Substitutions in a minibinder against Legionella 8-oxo-dGTP diphosphatase

The binder covered a mixed surface on Legionella 8-oxo-dGTP diphosphatase: nonpolar strand residues, loops bearing tyrosine and histidine, and a cluster of glutamates. It was a 67-residue design that met the target with two helices. All structures and outcomes here were computed predictions, not laboratory measurements.

Target sequence: MKVAVAVITDARQRILITQRSQKTTHAGYWEFPGGKLEAGEEATLALIREIEEEVGLEVLHYTFLGEVNHTYSQHRVSLLIYHVDKFSGEAYPREGQMDLRWVDANSLQQFAFPAANLEIIKLLKKQHIIYR

Starting binder: QKKKKSSDDDDDEEAMLKSLAEEALREFERALANAGSGGSSSEVDQALFMALTVMKVYYRHLRRRAQ

Backbone model:
Amino acid sequence: MKVAVAVITDARQRILITQRSQKTTHAGYWEFPGGKLEAGEEATLALIREIEEEVGLEVLHYTFLGEVNHTYSQHRVSLLIYHVDKFSGEAYPREGQMDLRWVDANSLQQFAFPAANLEIIKLLKKQHIIYR
Amino acid sequence: QKKKKSSDDDDDEEAMLKSLAEEALREFERALANAGSGGSSSEVDQALFMALTVMKVYYRHLRRRAQ
């Protein structure tokens, strides 16, 4: 199974995060937009489609950042991570997300946000895509 | 070229995604327990990232089927 994951940045170097749509006990986790590739779908087409479906943005420019792989007992999961630095439209929650925010990279630690996502932010800083 | 998915194909995909989401959550829980006994924090972080991602895919599949 392959999943496209988008790190979307605006002109102010803020990062788009969405809060999970289903509320569980103390489950207020935030995440990057993204979704599963369909059968035979190219990863970049899945990226564009999923971003439009989830947050209503039209992707204009993207760069591949890397791949995260994990093998479960019966399936392999691959996360294909893209940086999106150009888009049109206004972001809004289209898939029942509780909230959607543009946040400075240095403020992400204030959110219930998996630390593995912070490694992606470190990569962007190392590549000078966003400010340190 | 390909016909639309049947309800049987959607049921098979749902079962696969559910099983995968349950396994991903169990791996995260194990990684978290191991970190309390001196395991790797990066392993916990990756297991959580994978689990949240897989669960998102599963719930979006359920939501699309309910439309």

Every substitution was made in the binder, and each step was built on and compared with the incumbent, the best design up to that point.

Step 1. The binder with Glu23Ser/Glu27Asp was predicted to underperform the incumbent. Both positions lay on the first helix. Glu23 had hydrogen-bonded to the side chain and backbone of target Ser73, whereas serine reached only target Tyr72. Asp27 kept its predecessor's contacts with target His70 and Tyr72, so the lost bonds to Ser73 were the likelier cost.

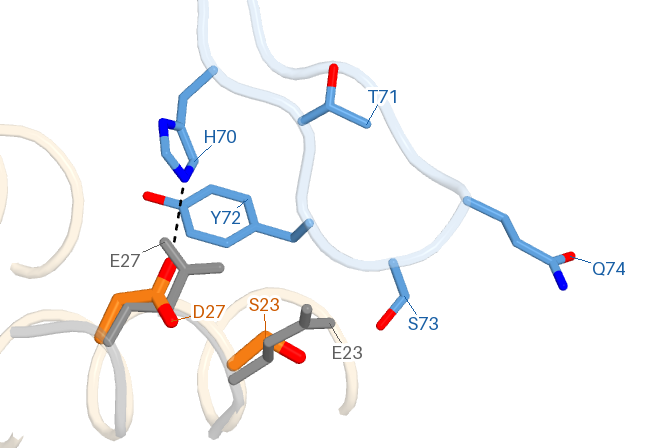
Glu23Ser/Glu27Asp near target His70, Tyr72 and Ser73, with old side chains gray, new ones orange and target residues blue. Here and below, any dashes link polar atoms that lie close in one sampled model; some don't hold up in repeat predictions, and the text doesn't count them.

Step 2. The Phe28Trp/Asp45Tyr substitutions enhanced predicted affinity. On the first helix, Phe28 had made no steady contact, while the larger tryptophan lay against target His26. On the second, position 45 traded target Ala115 for Pro114 and Asn117, and binder Phe49 shifted onto target Ala115 and Leu118. Added aromatic surface plausibly helped, though neither ring could be credited separately. This variant became the incumbent.

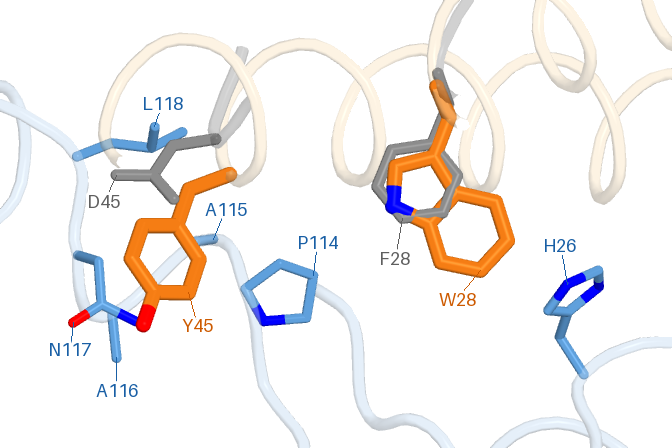
Phe28Trp/Asp45Tyr with target His26, Pro114 and Asn117.

Step 3. Modelled binding after Leu20Ile/Met50Phe was worse than the incumbent's. On the second helix, Phe50 kept methionine's contacts with target Val77 and Leu79 and added Val68, Asn69 and His70. On the first, Ile20 kept target Met1 and Tyr72 but exchanged Val77 for His75. Isoleucine branches close to the backbone and may have fitted less well, outweighing the ring's wider reach.

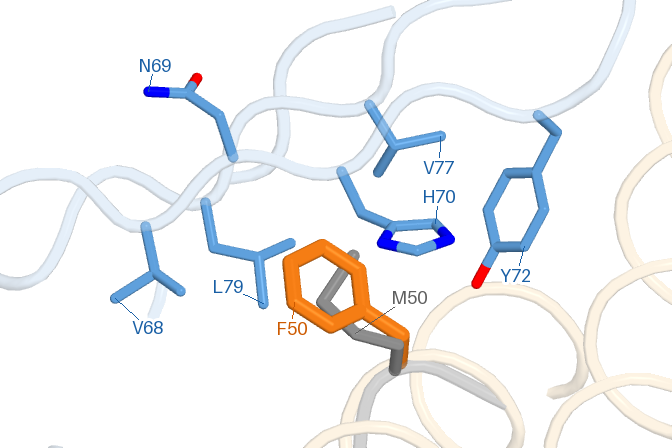
Met50Phe among target Val68, Asn69, His70, Val77 and Leu79.

Step 4. The model indicated that Glu27Asp/Met50Phe weakened the interface. Phe50 made the same expanded contacts, but Asp27 lost target His70, hydrogen bond included, and kept only Tyr72. Aspartate had held that bond in step 1, so the shorter acid may have been unable to keep it with a phenyl ring also against His70.

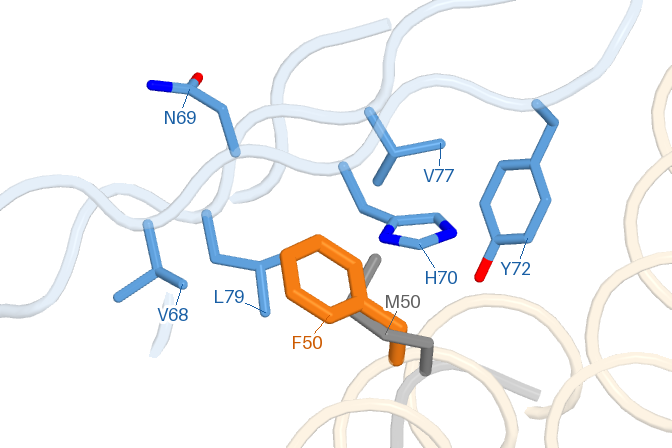
Met50Phe beside target His70, Tyr72, Val77 and Leu79.

Step 5. Predicted binding strength for the Leu17Val/Leu52Arg variant was far lower than for the incumbent. No reliable bound arrangement emerged. Leu17 had only grazed target Met1, but Leu52, midway along the second helix, had nestled among target Arg20, His26, Tyr29 and Pro114. A positive charge in that snug site, next to a target arginine, was the more probable culprit.

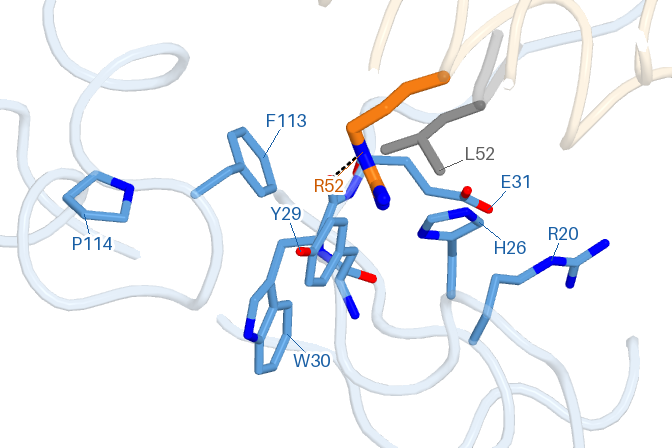
Leu52Arg with target Arg20, His26, Tyr29 and Pro114.

Step 6. The thing to know about Glu27Phe/Lys56Val was that it greatly weakened the predicted interaction. The binder could not be placed with confidence. Lys56, on the second helix, had formed salt bridges with target Glu31 and Glu54 and hydrogen bonds to the backbone of Phe32 and Gly34. Valine could supply none of these, and Phe27 could not hydrogen-bond to target His70; either loss may have contributed.

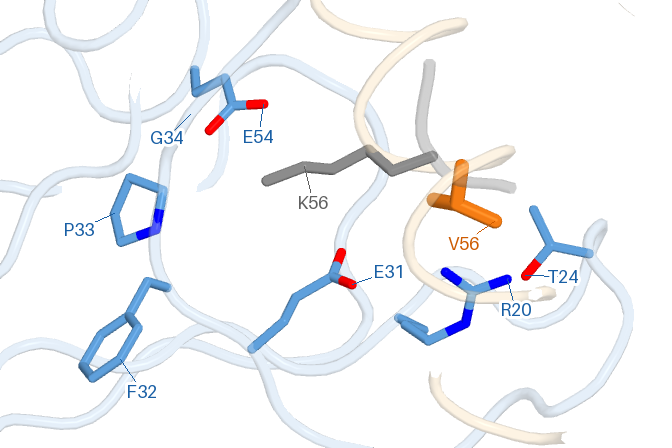
Lys56Val, overlaid on the incumbent's pose, near target Glu31, Phe32, Gly34 and Glu54.

Step 7. The binder with Glu13Trp/Leu48Tyr was expected to underperform the incumbent by a wide margin. On the first helix, Trp13 replaced a salt bridge to target Lys36 with simple packing. On the second, Tyr48 kept target Tyr29, left Pro114, and reached Phe113, Ala116 and the backbone of Ala112. Lost charge pairing and extra bulk were plausible costs, but the contacts did not explain so large a drop.

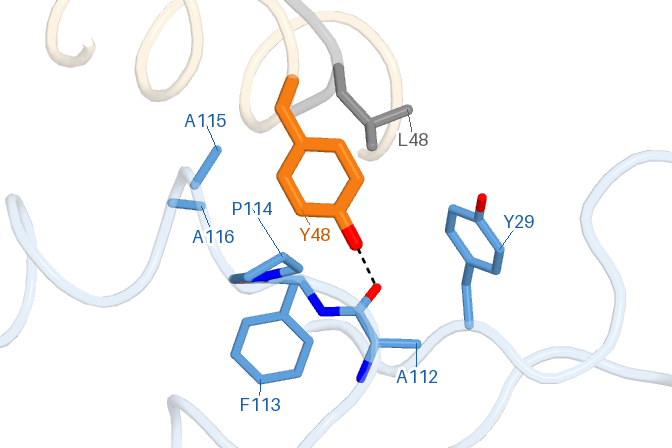
Leu48Tyr with target Tyr29, Ala112, Phe113 and Pro114.

Step 8. The Met50Phe/Val54Leu substitutions enhanced computed affinity. Phe50 again spread across target Val68, Asn69, His70, Val77 and Leu79. One helical turn away, Val54 had only brushed target Met1 and Val77, whereas the longer leucine rested on Tyr72 and Val77. Since Phe50 had appeared in two losing pairs, its value probably depended on its partner, and these two seemed to fill the nonpolar patch together. Both were carried forward in the new incumbent.

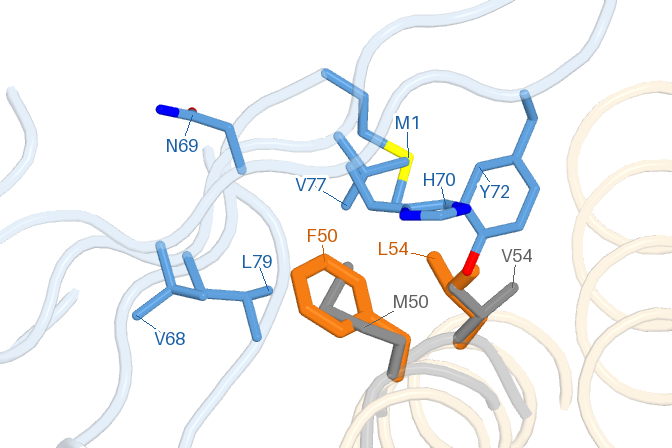
Met50Phe/Val54Leu against target Val68, His70, Tyr72, Val77 and Leu79.

Step 9. Predicted binding after Tyr45Asp/Leu52Ile was on par with that of the incumbent, which was retained. Ile52 kept target Tyr29, Pro114 and a backbone hydrogen bond to Arg20, added Glu31, and stopped packing against Arg20 and His26. Asp45 lay against target Ala115 and Ala116 instead of Pro114 and Asn117. Unless the effects cancelled, a similarly sized aliphatic residue sufficed at 52 and tyrosine was dispensable at 45.

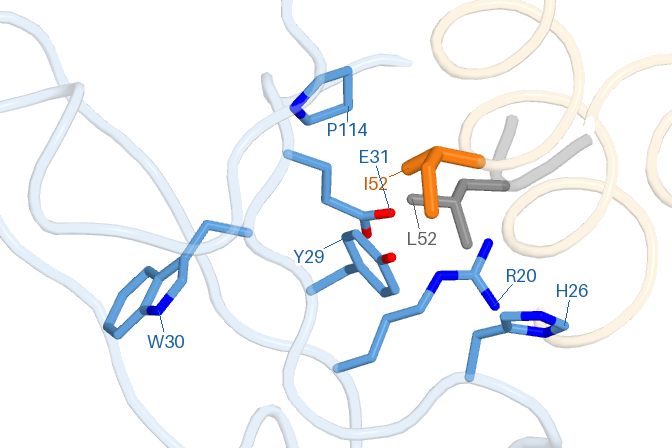
Leu52Ile with target Arg20, His26, Tyr29, Glu31 and Pro114.

Step 10. According to the model, Lys56Ile/Arg60Glu severely weakened the interface. No dependable complex was found. Arg60, a turn beyond Lys56, had formed salt bridges with target Glu50, Glu53, Glu54 and Glu95 and a hydrogen bond to the Gly34 backbone. Removing both positive charges and facing that cluster with another acid probably turned attraction into repulsion.

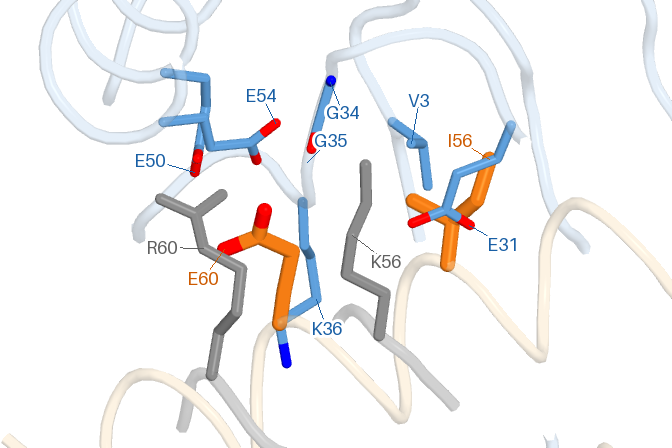
Lys56Ile/Arg60Glu near target Glu31, Gly34, Glu50 and Glu54.

Step 11. Computed binding strength for the Glu23Asp/Met55Ser variant seemed lower than for the incumbent. Like serine in step 1, Asp23 kept target Tyr72 but lost Ser73, suggesting that length mattered here even with the charge preserved. On the second helix, Ser55 exchanged methionine's packing against target Arg20 and His26 for hydrogen bonds to Arg20 and Thr25.

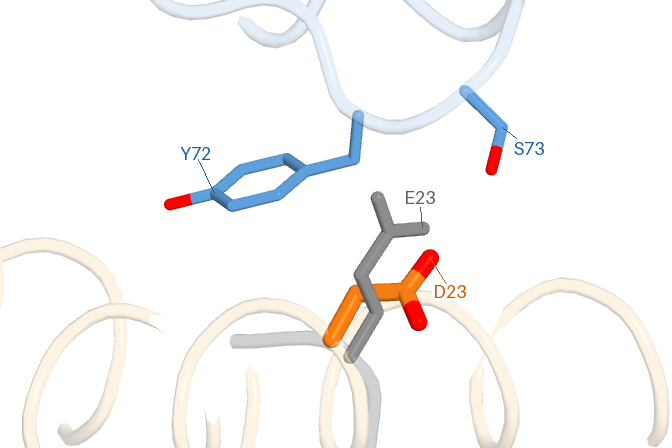
Glu23Asp beside target Tyr72 and Ser73.

Step 12. The Trp28Asn/Leu52Trp pair weakened the interaction in the prediction. Asn28 lost hold of target His26. Despite its size, Trp52 touched only target Arg20 and Tyr29, giving up His26, Pro114 and the backbone hydrogen bond, while binder Leu48 came off target Tyr29. The indole may have been too bulky for the site, though the loss at 28 could equally have counted.

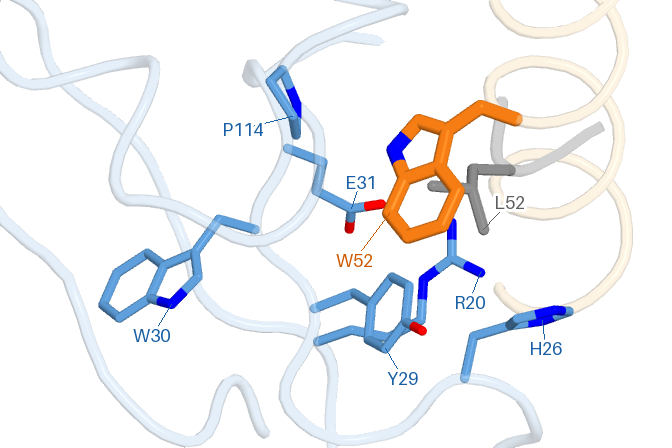
Leu52Trp among target Arg20, His26, Tyr29 and Pro114.

Step 13. The binder with Ala24Phe/Leu54Met was predicted to fall far short of the incumbent. Its position on the target became uncertain. Ala24 and Leu54 had both contacted target Tyr72, from opposite helices. A phenyl ring probably could not fit where a methyl group had sat, although the more flexible Met54 could not be ruled out as a cause.

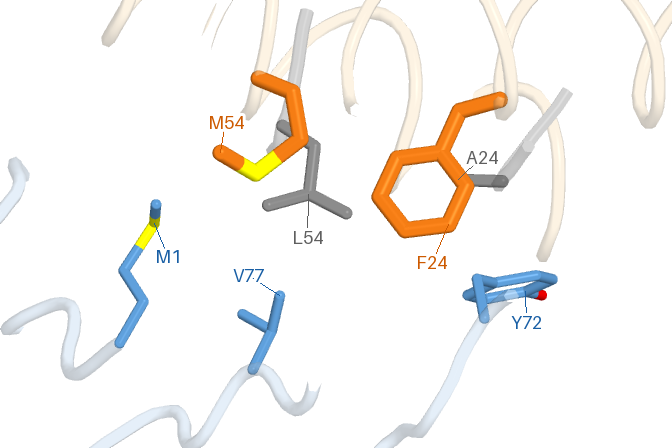
Ala24Phe/Leu54Met with target Met1, Tyr72 and Val77.

Step 14. The Leu25Tyr/Gln46Asn substitutions reduced predicted affinity. On the first helix, Tyr25 leaned on target His26 as leucine had. On the second, the shorter Asn46 lost glutamine's faint contacts with target Asn69, His70 and Leu118, and binder Met55 separated from target His26. These small changes did not clearly explain the result.

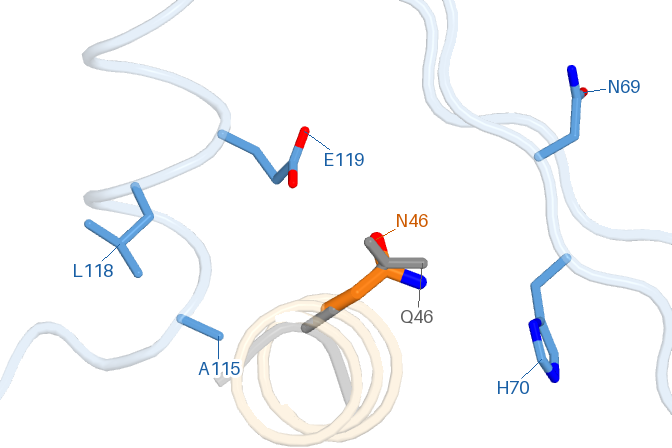
Gln46Asn near target Asn69, His70 and Leu118.

Step 15. Modelled binding after Leu17Arg/Arg60Ile was much worse than the incumbent's. No convincing binding mode remained. Leu17 had made only glancing contact with target Met1 and Lys36, though an arginine there might have repelled that lysine. More likely, isoleucine left the target's glutamate cluster without Arg60's salt bridges, consistent with step 10.

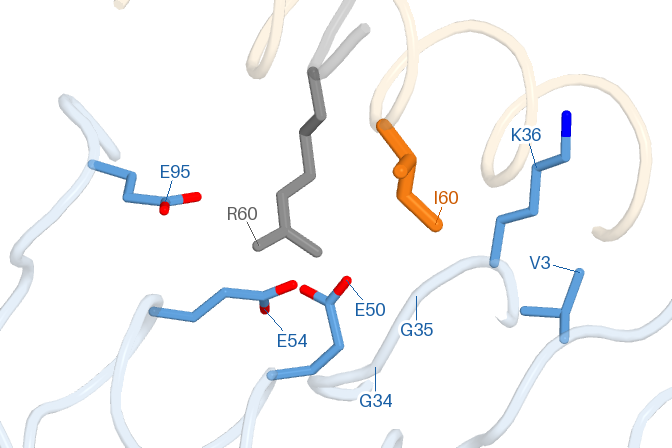
Arg60Ile facing target Gly34, Glu50, Glu54 and Glu95.

Step 16. The model suggested that Leu25Asn/Met55Ser left the interface about as strong as the incumbent's, and the pair was not adopted. Asn25 hydrogen-bonded to target His26 in place of packing, and Ser55 again bonded to target Arg20 and Thr25. This polar edge apparently accepted hydrogen bonds in exchange for nonpolar contact, which pointed toward Glu23Asp as the cost in step 11.

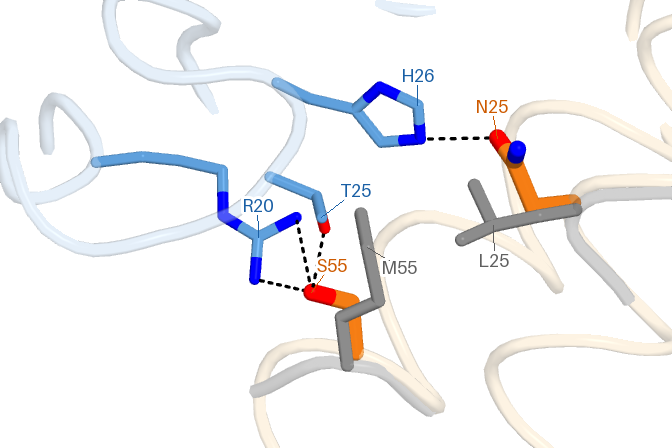
Leu25Asn/Met55Ser with target Arg20, Thr25 and His26.

The best design overall came from step 8 and carried Phe28Trp/Asp45Tyr/Met50Phe/Val54Leu. It was predicted to bind better than the starting design, with a confidently modelled interface.

Final binder: QKKKKSSDDDDDEEAMLKSLAEEALREWERALANAGSGGSSSEVYQALFFALTLMKVYYRHLRRRAQ

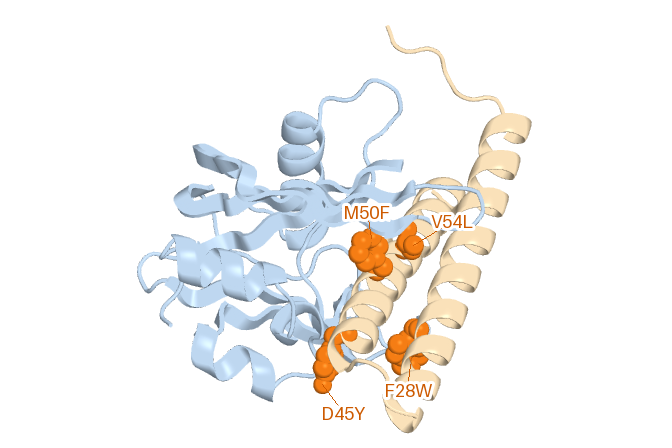
The final complex, with the target pale blue, the binder pale orange and side chains that differ from the start as orange spheres.

Because substitutions always came in pairs, preferences at single positions remained inferences. Above all, the predictions favored long, positive side chains at binder positions 56 and 60, facing the target's glutamates and the Gly34 backbone. They also favored well-fitted nonpolar packing: Phe50 with Leu54 over the target strands, Leu20 and a small residue at 24 against target Tyr72, and Leu48 with leucine or isoleucine at 52 against target Tyr29 and Pro114. Trp28 against target His26 belonged to an improving pair, while binder positions 25, 45 and 55 appeared to tolerate polar residues.

At the rim, the predictions favored full-length glutamates at binder positions 13, 23 and 27, reaching target Lys36, Ser73 and His70 respectively. They argued against shortening the acids at 23 and 27, putting large rings at 24, 48 or 52, placing arginine at 52, or giving up the positive charge at 56 or 60.